Interviewer: Let's begin with the two chains. The target is a heparinase II/III-like C-terminal domain-containing protein from Caulobacteraceae, possibly just one domain of it: MAIRFHLAPNVRATIARDQRSVLIQGPTTPAWWLRNDAAEVAIEHSVHYEDGLPRQTSQVVLRARAPAGAGARIRWKLAQVPPQA
The binder is a nanobody, numbered straight along its chain, and it starts as: QVQLVESGGGLVQAGGSLRLSCAASGRTSSINAMGWFRQAPGKEREFVAAIEWSDGDTYYADSVKGRFTISRDNAKNTVYLQMNSLKPEDTAVYYCAAFVLSRRGGDFHITFYWGQGTQVTVSS
Where do they meet?

Designer: On the target's strands, chiefly I3–L7, I24–Q25, W32, S46–H48 and W76–A79, plus nearby loops around A8, V11, G26–P30 and Q80. It's a mostly greasy surface, with charge at R4 and K77 and polar H6 between. The binder's CDR3 covers much of it: F108 and I110 pair with target strand residues through backbone H-bonds, while D107 H-bonds to H6. Every structure and every shift in binding here is a computer prediction; nothing has been measured.

Interviewer: Which direction does predicted binding move with A97N, F99L and T111S, all in CDR3?

Designer: Upward, plainly. F99 packs against the target's W32 and L78; L99 keeps only W32. N97 grazes T29, where A97 has no steady contact, and S111 touches A8 more lightly than T111. Meanwhile the binder's F112 reaches W32 and W114 reaches T28 and T29. Perhaps the smaller L99 leaves room for that, but the three mutations aren't separated. This variant becomes the parent.

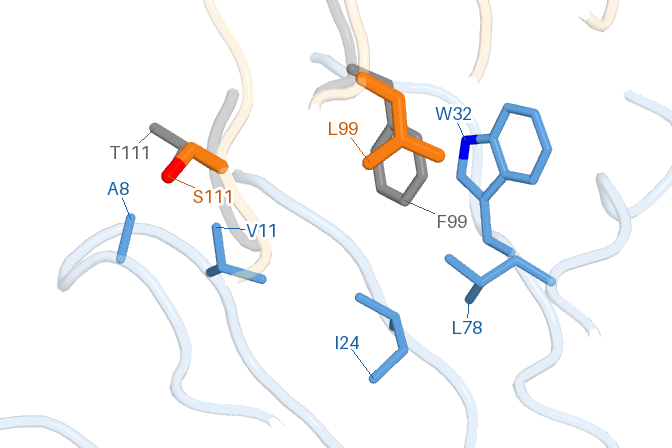
F99L and T111S near target residues A8, V11, I24, W32 and L78, with old side chains gray, new ones orange and the target's blue. These views use one predicted model apiece and draw its polar contacts as dashes; only those that persist from model to model count as bonds in the text.

Interviewer: Can you tell me whether F108R with H109L, also in CDR3, improves or worsens predicted binding to the target?

Designer: Improves it, plainly. F108 packs on I3, F5 and W76. R108 gives up I3 but keeps the other two, along with its backbone H-bonds to R4 and H6. H109 touches only H6, whereas L109 covers H6, L7, A8 and H48. A likely reason is that leucine suits this greasy patch better than polar histidine, though the pair is tested together. Both mutations carry forward in the new parent.

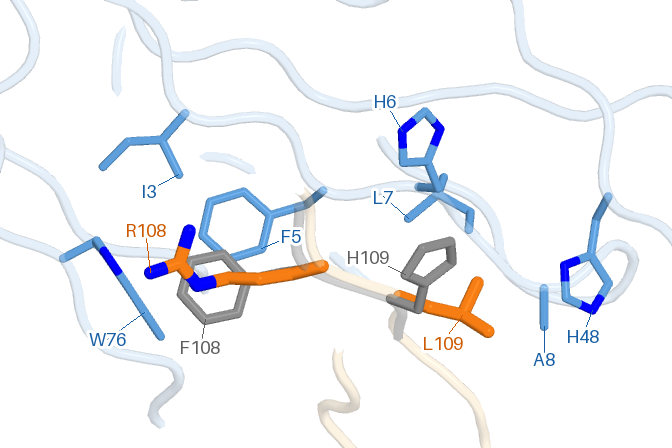
F108R and H109L beside target residues I3, F5, H6, L7, A8, H48 and W76.

Interviewer: Will D57Q, in CDR2, let the binder engage the target more strongly?

Designer: No, about as strongly, by prediction. In the parent, D57 forms a salt bridge with the target's K77. Q57 is uncharged, so it can't, and it finds no steady contact instead. That suggests this one bridge adds little to the modelled binding. The parent stays.

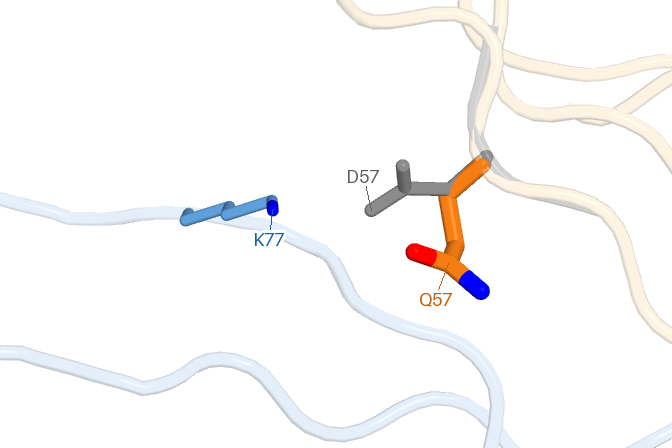
D57Q opposite the target's K77.

Interviewer: Does combining D57E in CDR2 with D107V and F112V in CDR3 help or hurt?

Designer: Hurts, and the predicted loss is large. The parent's D107 packs on R4 and H6 and H-bonds to H6, while F112 sits among V11, I24, Q25, G26 and W32. In the variant, none of the three new side chains can be placed reliably, so there are no contacts to interpret. Valine can't replace aspartate's charge or its side-chain H-bond, which may be part of the problem. The parent is unchanged.

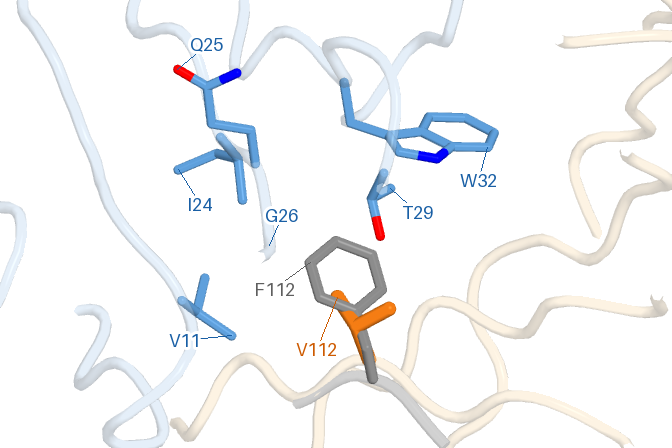
F112V near target residues V11, I24, Q25, G26, T29 and W32.

Interviewer: Does the N32Q variant, changed in CDR1, enhance binding of the binder to the target?

Designer: No, predicted binding is essentially unaltered. N32 packs on the target's L78; Q32, longer but still polar, holds nothing steadily. An amide probably gains little beside a leucine, so there is little to lose. The parent keeps N32.

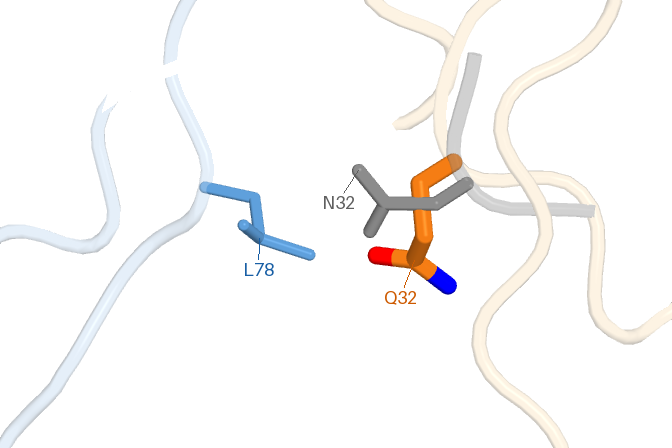
N32Q beside the target's L78.

Interviewer: Which direction does predicted binding move with A50G, in CDR2?

Designer: Nowhere; it stays flat. A50 packs on W32, and glycine, with no side chain, drops that contact. L99 also loses L78, and W114 loses T28. The methyl group seems to be worth little here. A50 stays in the parent.

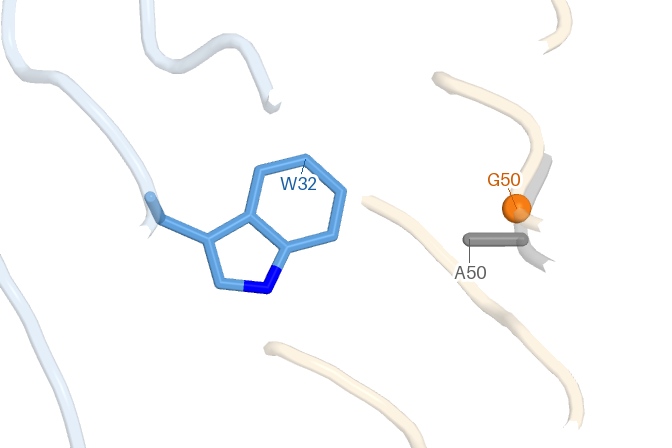
A50G facing the target's W32.

Interviewer: Can you tell me whether L99F, R104L and F112W, together in CDR3, improve or worsen binding to the target?

Designer: They worsen it, by a plain margin in the prediction. F99 holds the same W32 and L78 as L99. R104, though, H-bonds to H6, S46 and the backbone of V47, and L104 only packs on H6. W112 keeps G26 and W32 and adds P30, but leaves V11, I24 and Q25. Leucine's inability to H-bond through its side chain is a plausible cause, not an isolated one. The parent holds.

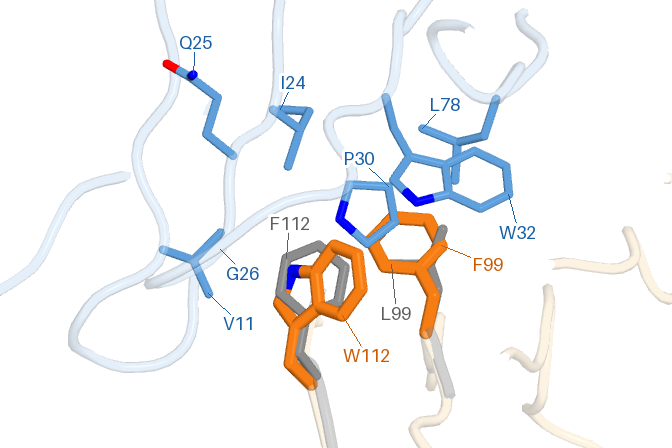
F112W and L99F near target residues V11, I24, Q25, G26, P30, W32 and L78.

Interviewer: Will I110L with F112L, both in CDR3, let the binder engage the target more strongly?

Designer: No, about as strongly, as modelled. L110 keeps everything I110 has: packing on F5, L7, I24 and L78, and backbone H-bonds with H6 and A8. L112 keeps V11, I24 and Q25 but misses G26 and W32. Both replacements are still greasy, which probably explains the tolerance. The parent carries on as it was.

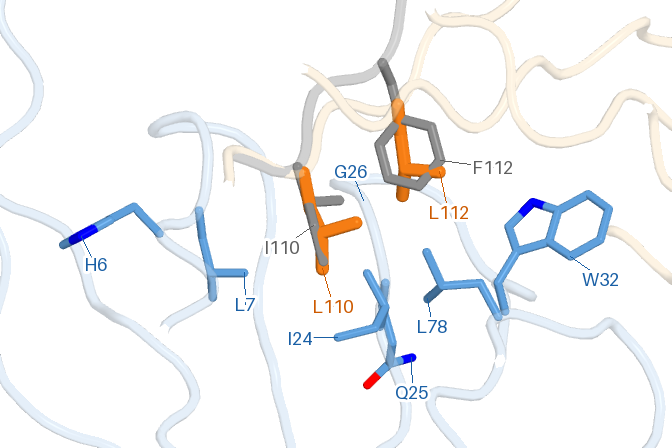
I110L and F112L among target residues H6, L7, I24, Q25, G26, W32 and L78.

Interviewer: Does Y59S in CDR2, paired with L99Q in CDR3, help or hurt?

Designer: Hurts, by a plain predicted step. Y59 packs on Q80 and V81; S59 only brushes Q80. Q99 stays on W32 but loses L78. Serine is much smaller than tyrosine, and glutamine is more polar than leucine, so either swap could be costly. The parent remains.

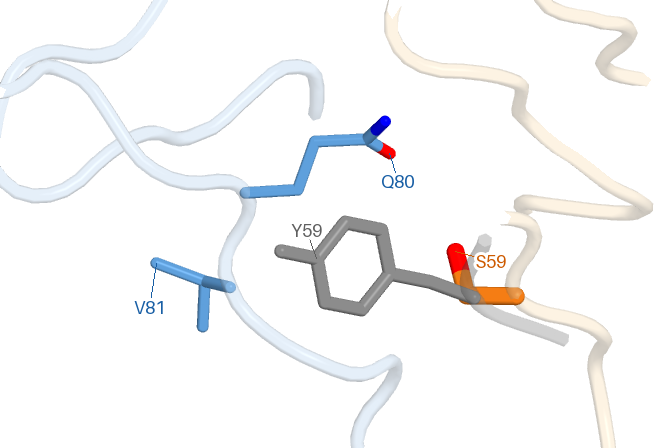
Y59S by target residues Q80 and V81.

Interviewer: Does the D107S and L109N variant, changed twice in CDR3, enhance binding of the binder to the target?

Designer: No, it reduces predicted binding, and by a lot. S107 still H-bonds to H6 but no longer packs on it or on R4. N109 merely grazes H6, where L109 covers H6, L7, A8 and H48. R104 loses its contacts with H6 too. Putting a polar amide where leucine meets a greasy patch likely contributes. Neither mutation is kept.

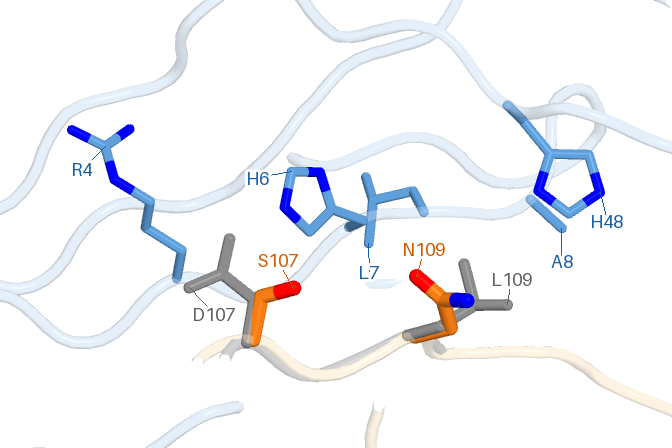
L109N and D107S near target residues R4, H6, L7, A8 and H48.

Interviewer: Which direction does predicted binding move with N32Y, back in CDR1?

Designer: Upward, plainly, and this mutation stands alone. N32 only packs on L78. Y32 packs there as well, and its side chain H-bonds to L78's backbone. The aromatic ring plus a hydroxyl that can H-bond probably suits this spot better than a short amide. Y32 joins the parent.

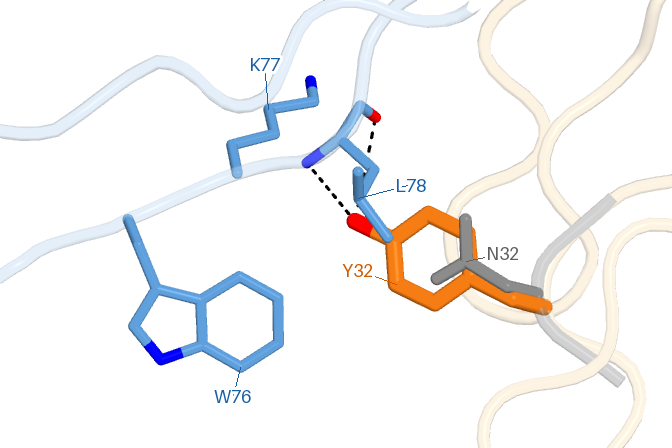
N32Y beside target residues W76, K77 and L78.

Interviewer: Can you tell me whether Y32L in CDR1 with L109P in CDR3 improves or worsens binding to the target?

Designer: Worsens it, with a large predicted drop. The parent's Y32 holds L78 by packing and an H-bond, and L109 packs on H6, L7 and H48. Neither replacement settles into a dependable position, so their contacts can't be read. Leucine has no hydroxyl to H-bond with, but the share owed to each mutation is unknown. The parent stands.

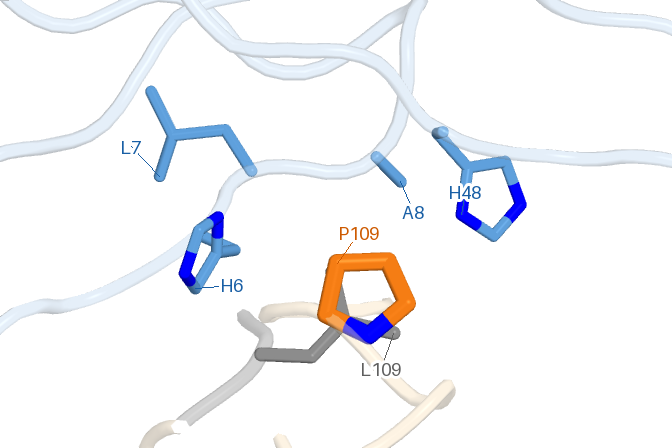
L109P near target residues H6, L7, A8 and H48.

Interviewer: Will Y32L in CDR1, with R104F and D107I in CDR3, let the binder engage the target more strongly?

Designer: No, far less strongly, by prediction. L32 packs on W76 and L78 but lacks the H-bond. F104 just skims H48, losing R104's H-bonds to H6, S46 and V47's backbone. I107 packs on H6 without D107's H-bond or its contact with R4. Three polar side chains become greasy ones, and the lost H-bonds are a reasonable explanation. The parent is retained.

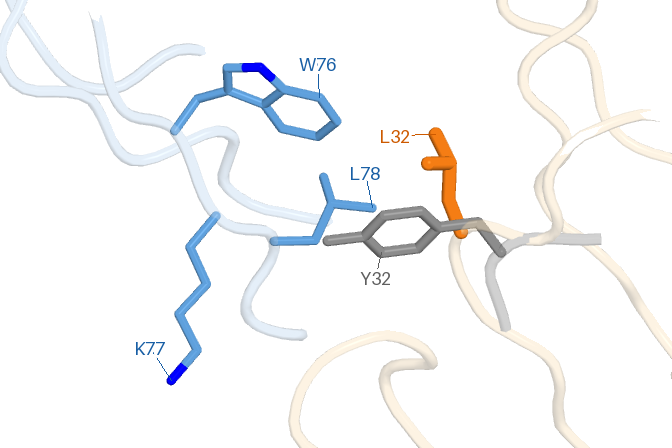
Y32L beside target residues W76, K77 and L78.

Interviewer: Does the set Y32F in CDR1, L99V and F112P in CDR3 help or hurt?

Designer: Hurts, again with a large predicted loss. F32 packs on W32 and L78 but can't make tyrosine's H-bond. V99 scarcely meets W32 and loses L78. P112 keeps V11 alone, giving up I24, Q25 and W32. The salt bridges from E52 and D57 to K77 vanish as well. Smaller side chains at 99 and 112 probably cover less of the greasy surface. The parent stays put.

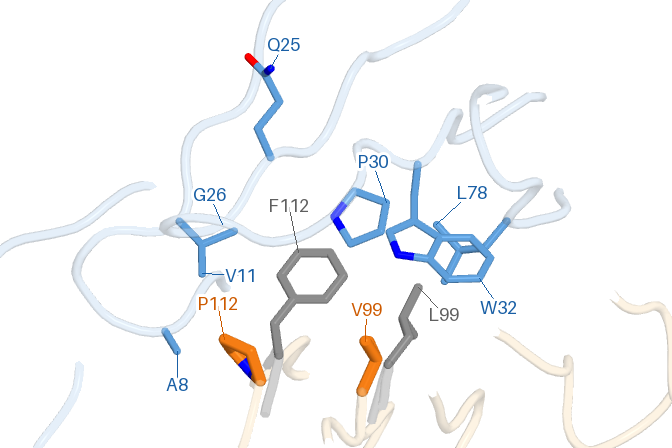
F112P and L99V near target residues A8, V11, Q25, G26, P30, W32 and L78.

Interviewer: Does the R104W and L109P variant, both in CDR3, enhance binding of the binder to the target?

Designer: No, it reduces predicted binding, by a large margin. W104 makes no steady contact, so R104's H-bonds to H6, S46 and the backbone of V47 all go. P109 barely reaches H6 and loses L7 and H48. Tryptophan lacks arginine's charge, which may matter in this polar corner. The parent keeps R104 and L109.

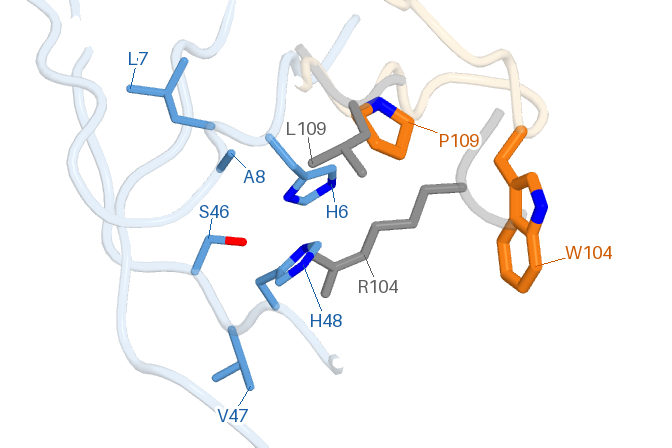
L109P and R104W near target residues H6, L7, A8, S46, V47 and H48.

Interviewer: Which direction does predicted binding move with Y59L in CDR2 and F112Y in CDR3?

Designer: Downward, plainly. L59 holds Q80 and picks up P82 but leaves A79. Y112 keeps V11 and W32 and adds T29, yet loses I24 and Q25. Elsewhere, D57 loses its salt bridge with K77, and L99 loses L78. Tyrosine's added hydroxyl may be less at home near I24 than plain phenylalanine. The parent is still the one with N32Y.

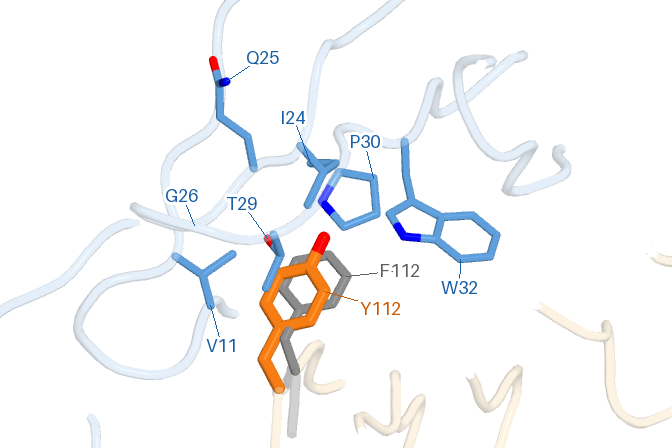
F112Y among target residues V11, I24, Q25, G26, T29, P30 and W32.

Interviewer: Can you tell me whether Y32D in CDR1, with D107W and L109Q in CDR3, improves or worsens binding to the target?

Designer: Worsens it, and the predicted fall is large. The parent has Y32 on L78, D107 on R4 and H6, and L109 on H6, L7 and H48. None of the replacements has a trustworthy placement, so the contacts don't explain the result. Swapping D107 for tryptophan does remove a negative charge near R4, a possible factor. The parent is not replaced.

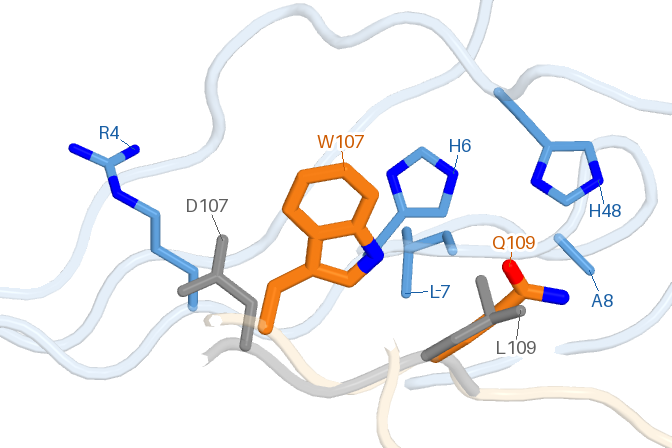
L109Q and D107W near target residues R4, H6, L7, A8 and H48.

Interviewer: Which design finishes as the overall best?

Designer: The N32Y parent, predicted to bind far more strongly than the start. It carries N32Y, A97N, F99L, F108R, H109L and T111S: QVQLVESGGGLVQAGGSLRLSCAASGRTSSIYAMGWFRQAPGKEREFVAAIEWSDGDTYYADSVKGRFTISRDNAKNTVYLQMNSLKPEDTAVYYCNALVLSRRGGDRLISFYWGQGTQVTVSS

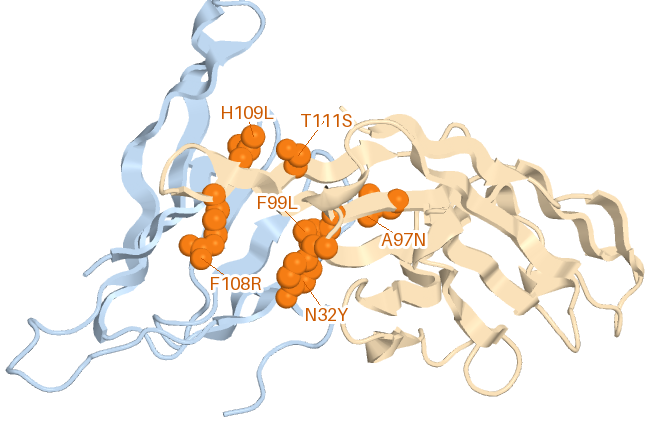
The whole final complex, target pale blue and binder pale orange, with side chains that differ from the start as orange spheres.

Interviewer: So what does this target want from a binder?

Designer: The predictions favor a CDR3 that lies along the I3–A8 strand, with R108 and I110 making backbone H-bonds. At 109 they favor a greasy leucine over H6, L7 and H48; asparagine, glutamine and proline all appear in much weaker variants. At 107 they favor aspartate, facing R4 and H6, and at 104 arginine, H-bonding around H6, S46 and V47. Every replacement at those two positions falls in a weaker variant, though always alongside other mutations.

At 32, tyrosine has the clearest support, because N32Y is tested alone. Losing its H-bond to L78's backbone looks risky. Position 112 wants a greasy side chain that reaches V11, I24 and Q25: phenylalanine serves, and leucine seems tolerated. Valine, proline, tryptophan and tyrosine all sit in weaker combinations. At 99, leucine against W32 and L78 looks best, and at 59, tyrosine by Q80, both with the same caution about shared changes.

Positions 50 and 57 look forgiving: A50G and D57Q, each tested alone, leave predicted binding flat. What to avoid, then, is polar or rigid replacements at 109, and greasy ones where D107 and R104 meet the target's polar groups.